Q: The target is a bacteriophage SP-beta YorD domain-containing protein from Schleiferilactobacillus, possibly just one domain of it: MAETKYIQVFRTFDAQQTDGTFYAVTFFPEGLKLDWPYTAVPIPAELKGKVVKYDWDQLQWVDTQVDPIQSQITNLITKLNTTDGKAVAADGKAVTAGAKADDATTQALSAQQALLELSDLVLSKDTTGGAK

The starting binder is a nanobody, numbered sequentially along its chain: EVQLLESGGGLVQPGGSLRLSCAASGRTISDATLAWFRQAPGKERELVSEIPPDEPPLYADSVKGRFTISRDNSKNTLYLQMNSLKPEDTAVYYCNAILLLNPLSPVYWGQGTLVTVSS

Computed backbone of the complex, before any changes:
Amino acid sequence: MAETKYIQVFRTFDAQQTDGTFYAVTFFPEGLKLDWPYTAVPIPAELKGKVVKYDWDQLQWVDTQVDPIQSQITNLITKLNTTDGKAVAADGKAVTAGAKADDATTQALSAQQALLELSDLVLSKDTTGGAK
Amino acid sequence: EVQLLESGGGLVQPGGSLRLSCAASGRTISDATLAWFRQAPGKERELVSEIPPDEPPLYADSVKGRFTISRDNSKNTLYLQMNSLKPEDTAVYYCNAILLLNPLSPVYWGQGTLVTVSS
Repeated sequence: MAETKYIQVFRTFDAQQTDGTFYAVTFFPEGLKLDWPYTAVPIPAELKGKVVKYDWDQLQWVDTQVDPIQSQITNLITKLNTTDGKAVAADGKAVTAGAKADDATTQALSAQQALLELSDLVLSKDTTGGAK
Repeated sequence: EVQLLESGGGLVQPGGSLRLSCAASGRTISDATLAWFRQAPGKERELVSEIPPDEPPLYADSVKGRFTISRDNSKNTLYLQMNSLKPEDTAVYYCNAILLLNPLSPVYWGQGTLVTVSS
């Protein structure tokens, strides 16, 4: 057993993972019988920079033609929308993430910002009160 | 660091049943892909069954319908129920855990438990 070597193995996926890839990299001892969903076939150099997936019918890596930059942007937008939706769903008491993003230039919601939220409960433009 | 400890192996007659357990320690493994592998004498170690954290389990064709993999995340433990055992099931059974992380997914192995199916 002193001669056991580990080899790089890919756990392949049919669906794109949250990191934008179709695989996970792990290491197994040499001599395992590898079968679906695991392959030790290396990603060919000519596919460097592509979003690749292991095709089990062809037994080789293929270019999915997914744009790496657009895929990453789409995943980030999906995560932002999910987070925004959860904030809205959790809340009768807070602003939406979208309105919060617009308020990003508002310096920290200090204690006075919380007080401002209470003032805004009148949610009139305070057209009578004068100075804001 | 994850440590995996198998138990439940032994000698059983053909047609019998055994239940293997694999207790994990060092961290919670609820987000890990857990699996059983086995290695018969003179053969390569092979996947028996795998259970991802959020997907249905998969089984090698040779054990479908006879073996059931399950996990109990509250006990940090993996199980394999083996029914209708055959002499061909004789092997050392290894617990395996993979933390599917980017860019590298760490893998952990137990030391194995022997199952012998013989009359």

Where do they meet?

A: The target offers strand residues Arg11 and Ala24 through Pro29, with loop residues including Asp19, Leu32, Lys33, Trp36, Pro37 and Tyr38. The binder's CDR3 runs along Val25 and Thr26, its framework residues Phe37 and Trp109 cover Phe28 and Leu32, and its Glu50 forms a salt bridge with Arg11. Every structure and binding effect here is a computed estimate, plausible but unmeasured. Each step changes the parent, meaning the best design so far.

Q: The binder's Asn102, in CDR3, hydrogen-bonds to the target's Asp19. What does Asn102Thr do?

A: It is predicted to bind far better and becomes the parent. Threonine keeps the same bond, so the contacts don't explain the gain. Its branched side chain may steady the loop.

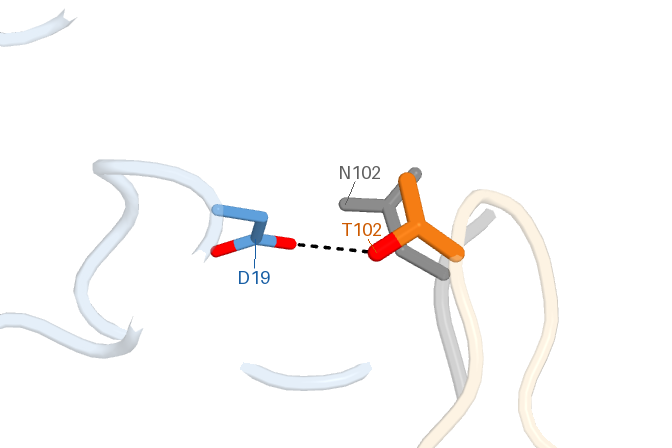
Asn102Thr beside Asp19, with the old side chain gray, the new one orange and the target's residues blue. These views use one predicted model apiece and draw its polar contacts as dashes; the description keeps to bonds found in a majority of the models.

Q: Leu58, in CDR2, rests against the target's Trp36 and Pro37. How does Leu58His fare?

A: A weaker binder is expected, so leucine stays. Histidine touches Trp36 but not Pro37, and the binder's Glu46 loses contact with the target's Lys33. Those losses may account for the drop in this parent.

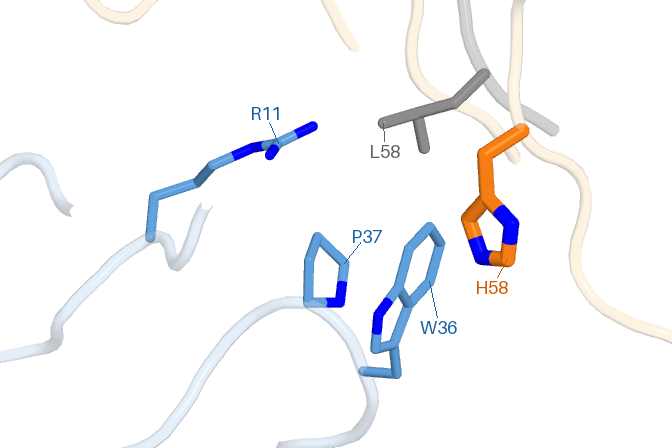
Leu58His with the target's Arg11, Trp36 and Pro37.

Q: What about Pro103Gly, where the CDR3 proline only grazes the target's Val25?

A: This is predicted to bind worse and is dropped. Glycine still grazes Val25, and the binder's Thr102 gains contact with the target's Lys79. Proline's value probably lies in stiffening the loop, which glycine leaves flexible.

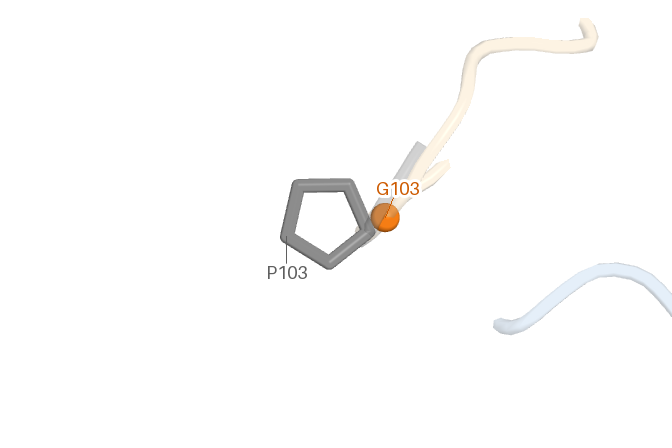
Pro103Gly, with no target residue near enough to draw.

Q: Suppose Leu58, on the target's Trp36 and Pro37, changes by Leu58Phe?

A: The variant is expected to be a far weaker binder and is discarded. No reliable placement on the target emerges. Phenylalanine may be too large for the space beside Trp36.

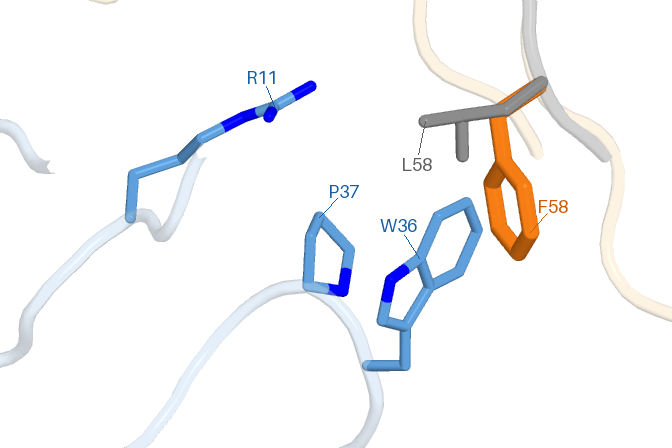
Leu58Phe laid onto the parent's pose, near Arg11, Trp36 and Pro37.

Q: Glu50 bonds to the target's Arg11 and Tyr38. In CDR3, Ile98 touches Thr26, Phe28 and Tyr38, while Ser105 hydrogen-bonds through its backbone to Val25 and Thr26. What comes of Glu50Gln + Ile98Tyr + Ser105Val?

A: Together they are predicted to bind far worse, and the parent stands. The complex has no trustworthy arrangement. Glutamine removes the charge needed for the salt bridge and the other changes add bulk, but none can be singled out.

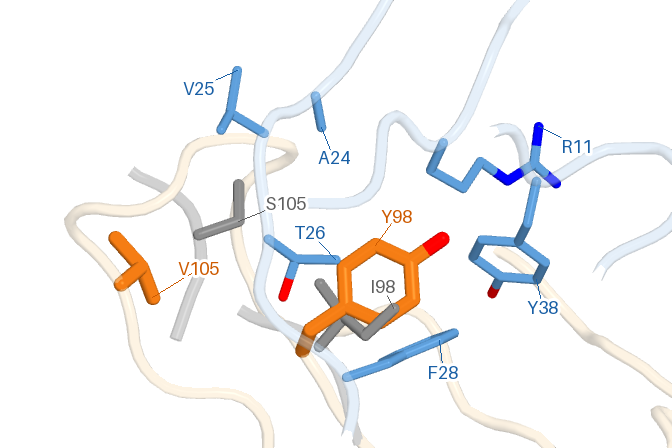
Ile98Tyr + Ser105Val laid onto the parent's pose, near Arg11, Val25, Thr26, Phe28 and Tyr38.

Q: Val107, in CDR3, sits against the target's Phe28. How about Val107Ile?

A: Expect a much weaker binder, so valine remains. The model cannot settle on a binding position. That a single extra carbon does this suggests little spare room beside Phe28.

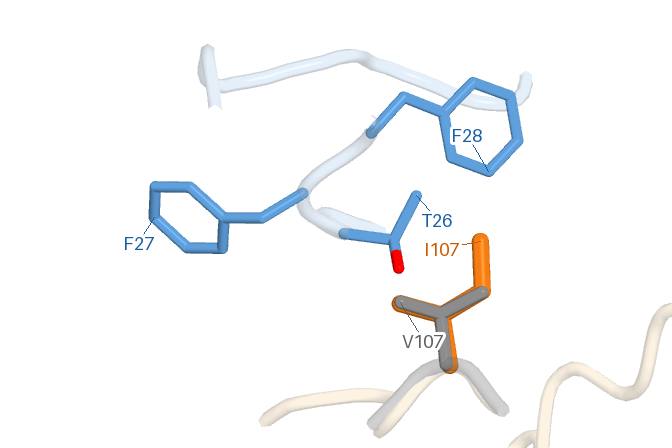
Val107Ile laid onto the parent's pose, near Thr26, Phe27 and Phe28.

Q: Ser105 makes those backbone bonds to the target's Val25 and Thr26. What happens with Ser105Phe alone?

A: It is predicted to bind far worse and is set aside. The docking becomes uncertain. Backbone pairing needs the chains close together, and a large ring plausibly holds them apart.

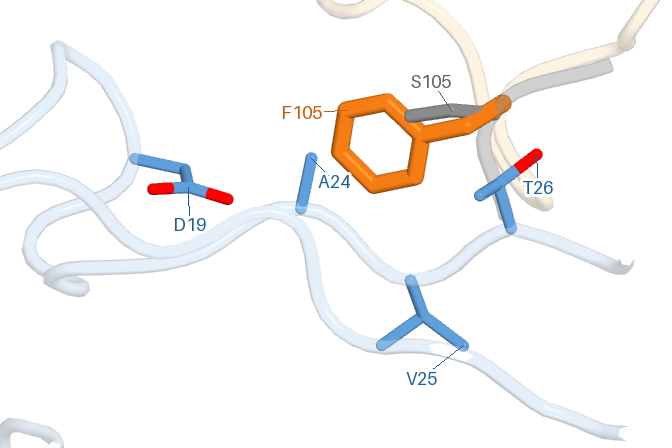
Ser105Phe laid onto the parent's pose, near Asp19, Ala24, Val25 and Thr26.

Q: In CDR3, Asn96 brushes the target's Phe28, Ile98 touches Thr26, Phe28 and Tyr38, and Ser105 pairs with the target's strand. What of Asn96Asp + Ile98Thr + Ser105Gly?

A: The combination is expected to be a far weaker binder and is not kept. It yields no dependable pose. A charge near Phe28, reduced hydrophobic cover and a looser backbone could each contribute.

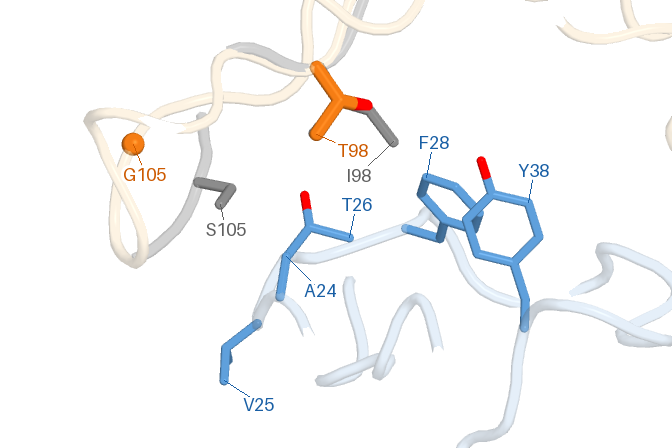
Ile98Thr + Ser105Gly laid onto the parent's pose, near Val25, Thr26, Phe28 and Tyr38.

Q: Leu104, also in CDR3, lies on the target's Val25 and Phe27. What does Leu104Glu do?

A: That variant is predicted to bind much worse, so leucine stays. Its position on the target is unresolved. Glutamate would have to shed water against a nonpolar patch that offers no compensating charge, which is probably costly.

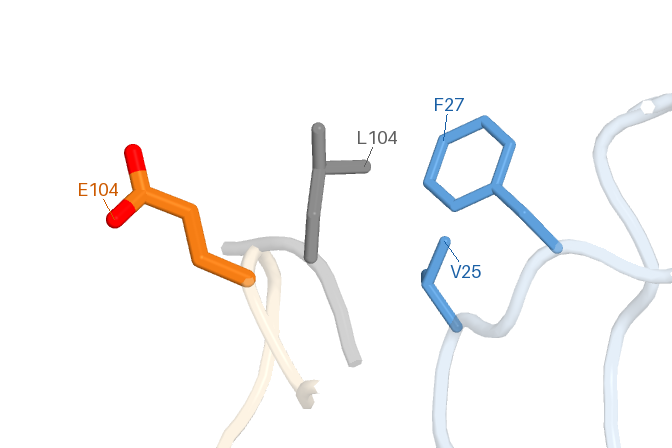
Leu104Glu with the target's Val25 and Phe27.

Q: Ala32 and Thr33, in CDR1, make no consistent target contact, while Leu58 touches Trp36 and Pro37. How does Ala32Leu + Thr33Ile + Leu58His fare?

A: It is expected to be a stronger binder, and all three changes enter the parent. Ile33 now lies against the target's Arg11, Leu32 has no consistent contact, and His58 touches Trp36. The binder's Ile98 loses Thr26. Isoleucine may help by covering arginine's nonpolar stem, though this step cannot apportion credit.

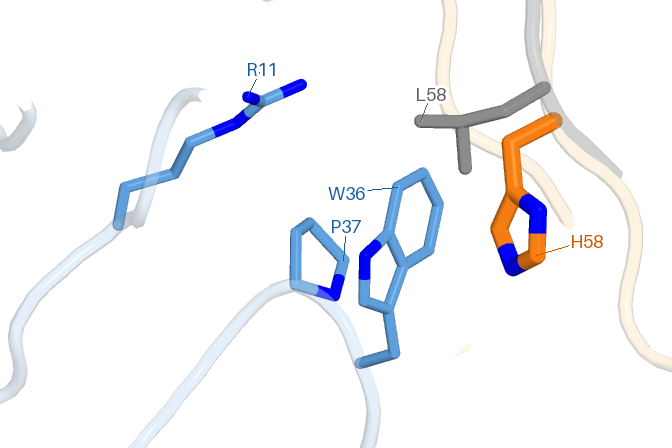
Leu58His with the target's Arg11, Trp36 and Pro37.

Q: Val107 still touches the target's Phe28. What about Val107Leu?

A: It is predicted to bind worse and is dropped. Leucine reaches Phe28, but the binder shifts, and its Ile98 and Trp109 both lose that ring. The longer side chain seems to displace its neighbours.

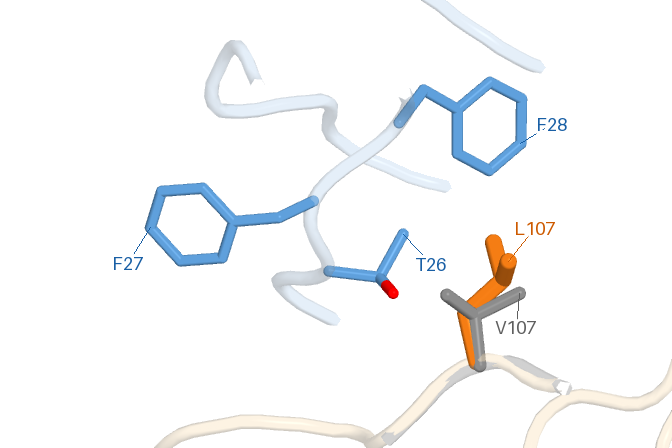
Val107Leu with the target's Thr26, Phe27 and Phe28.

Q: And Val107Ala, at the same contact with Phe28?

A: A stronger binder is expected, and it becomes the parent. Alanine still touches Phe28. Since isoleucine and leucine both do worse than valine, the likely explanation is a tight spot where less bulk eases the fit.

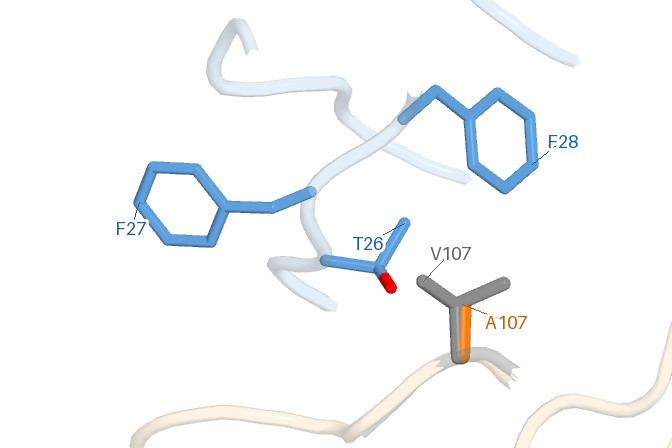
Val107Ala with the target's Thr26, Phe27 and Phe28.

Q: Ser105 retains its backbone bonds to the target's Val25 and Thr26. What does Ser105Ala do?

A: It is predicted to bind worse, so serine remains. Both bonds survive, while the binder shifts and its Ile98 gains contact with the target's Tyr38. The contacts don't explain the loss, though serine's hydroxyl may help position the loop.

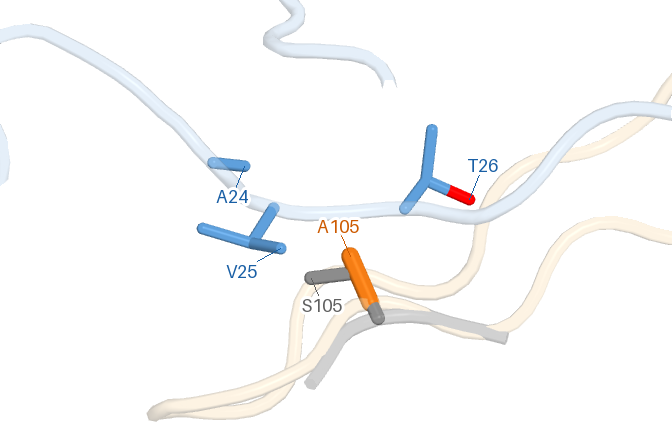
Ser105Ala with the target's Ala24, Val25 and Thr26.

Q: His58 touches the target's Trp36. What happens on reverting it with His58Leu?

A: It is predicted to bind about equally well, and the parent keeps histidine. Leucine regains Pro37 without evident benefit, so the preference here seems to depend on the rest of the binder. This also suggests that the earlier three-change gain comes from the CDR1 pair.

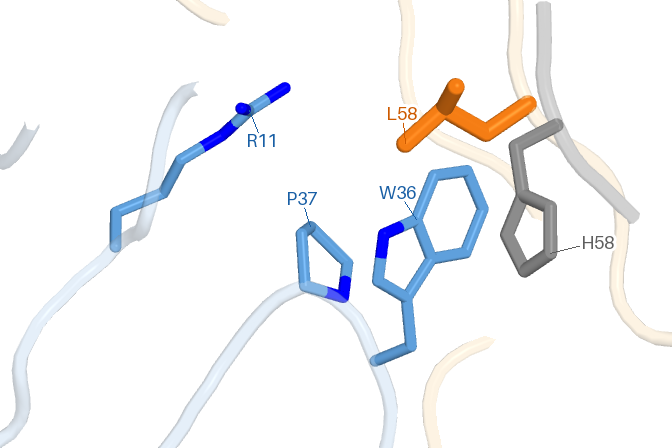
His58Leu with the target's Arg11, Trp36 and Pro37.

Q: Asn96 makes only a glancing contact with the target's Phe28. How about Asn96Ser?

A: This is expected to be a far weaker binder and is discarded. Serine makes no consistent contact, and the binder shifts. Its Thr102 loses the bond to Asp19, Ser105 loses its pairing with Val25, and Phe37 leaves Tyr38. New contacts from Glu50 to Tyr38, and from Ile98 to Thr26 and Tyr38, evidently don't compensate. Asparagine may support CDR3 from its base.

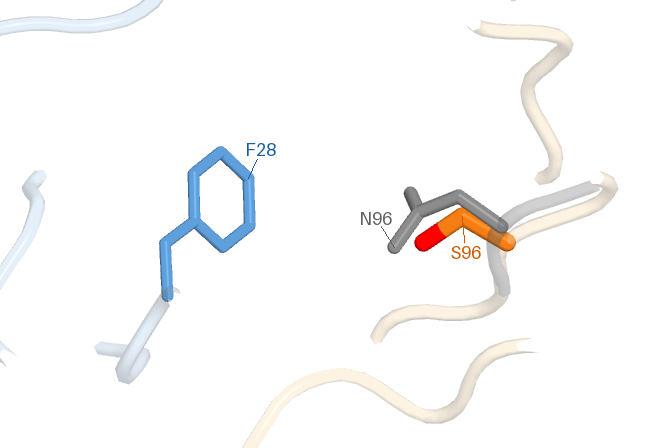
Asn96Ser with the target's Phe28.

Q: Ile33 touches the target's Arg11 and Phe13, Thr102 bonds to Asp19, and Ser105 pairs with Val25 and Thr26. What comes of Ile33Leu + Thr102Ile + Ser105Arg?

A: The trio is predicted to bind far worse, leaving the parent in place. Leu33 keeps only Arg11, Ile102 has no hydroxyl for Asp19 and loses it, and Arg105 bonds only to Thr26. The binder's Ile98 and Ala107 gain contacts with Thr26, while Glu46 loses Lys33. Weaker anchoring of CDR3 is a plausible cause, but no change is isolated.

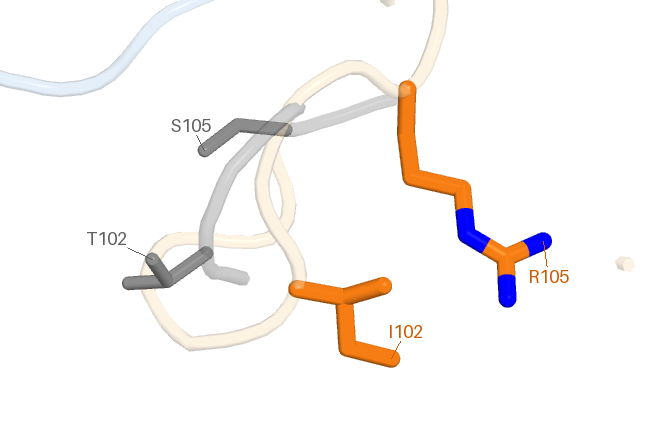
Ser105Arg + Thr102Ile, with no target residue near enough to draw.

Q: Which design is best overall?

A: The one carrying Ala32Leu + Thr33Ile + Leu58His + Asn102Thr + Val107Ala, which has a confidently modelled interface and is predicted to bind far better than the start: EVQLLESGGGLVQPGGSLRLSCAASGRTISDLILAWFRQAPGKERELVSEIPPDEPPHYADSVKGRFTISRDNSKNTLYLQMNSLKPEDTAVYYCNAILLLTPLSPAYWGQGTLVTVSS

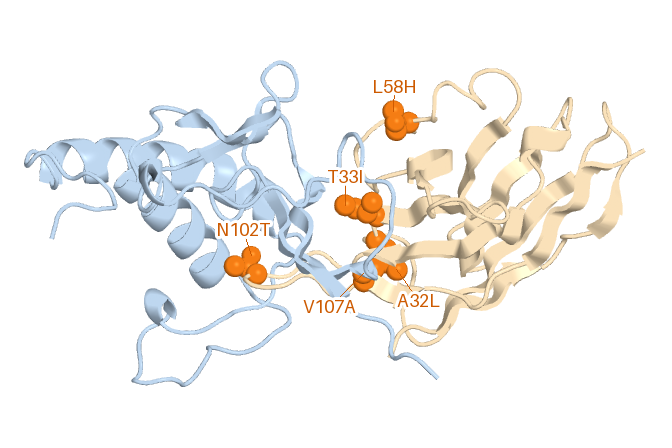
The whole final complex, target pale blue and binder pale orange, with side chains that differ from the start as orange spheres.

Q: What does this target want from a binder?

A: The predictions favor hydrophobic cover for the target's Phe28, supplied by the binder's Phe37, Ile98 and Trp109, with a small alanine at 107. Along the target's strand, they favor Ser105 pairing with Val25 and Thr26, and Leu104 on Val25 and Phe27. Threonine at 102 suits Asp19, while Asn96 and Pro103 seem to hold CDR3 in shape.

The best design also keeps Glu50's salt bridge with the target's Arg11 and Arg45's backbone bond to Lys33, though neither is tested alone. Ile33, which arrives with Leu32 in CDR1, covers Arg11 and Phe13. In that setting, histidine or leucine serves at 58.

The predictions argue against extra bulk at 105 or 107, phenylalanine at 58, a negative charge at 104, and replacing Asn96 or Pro103 just because they hardly touch the target.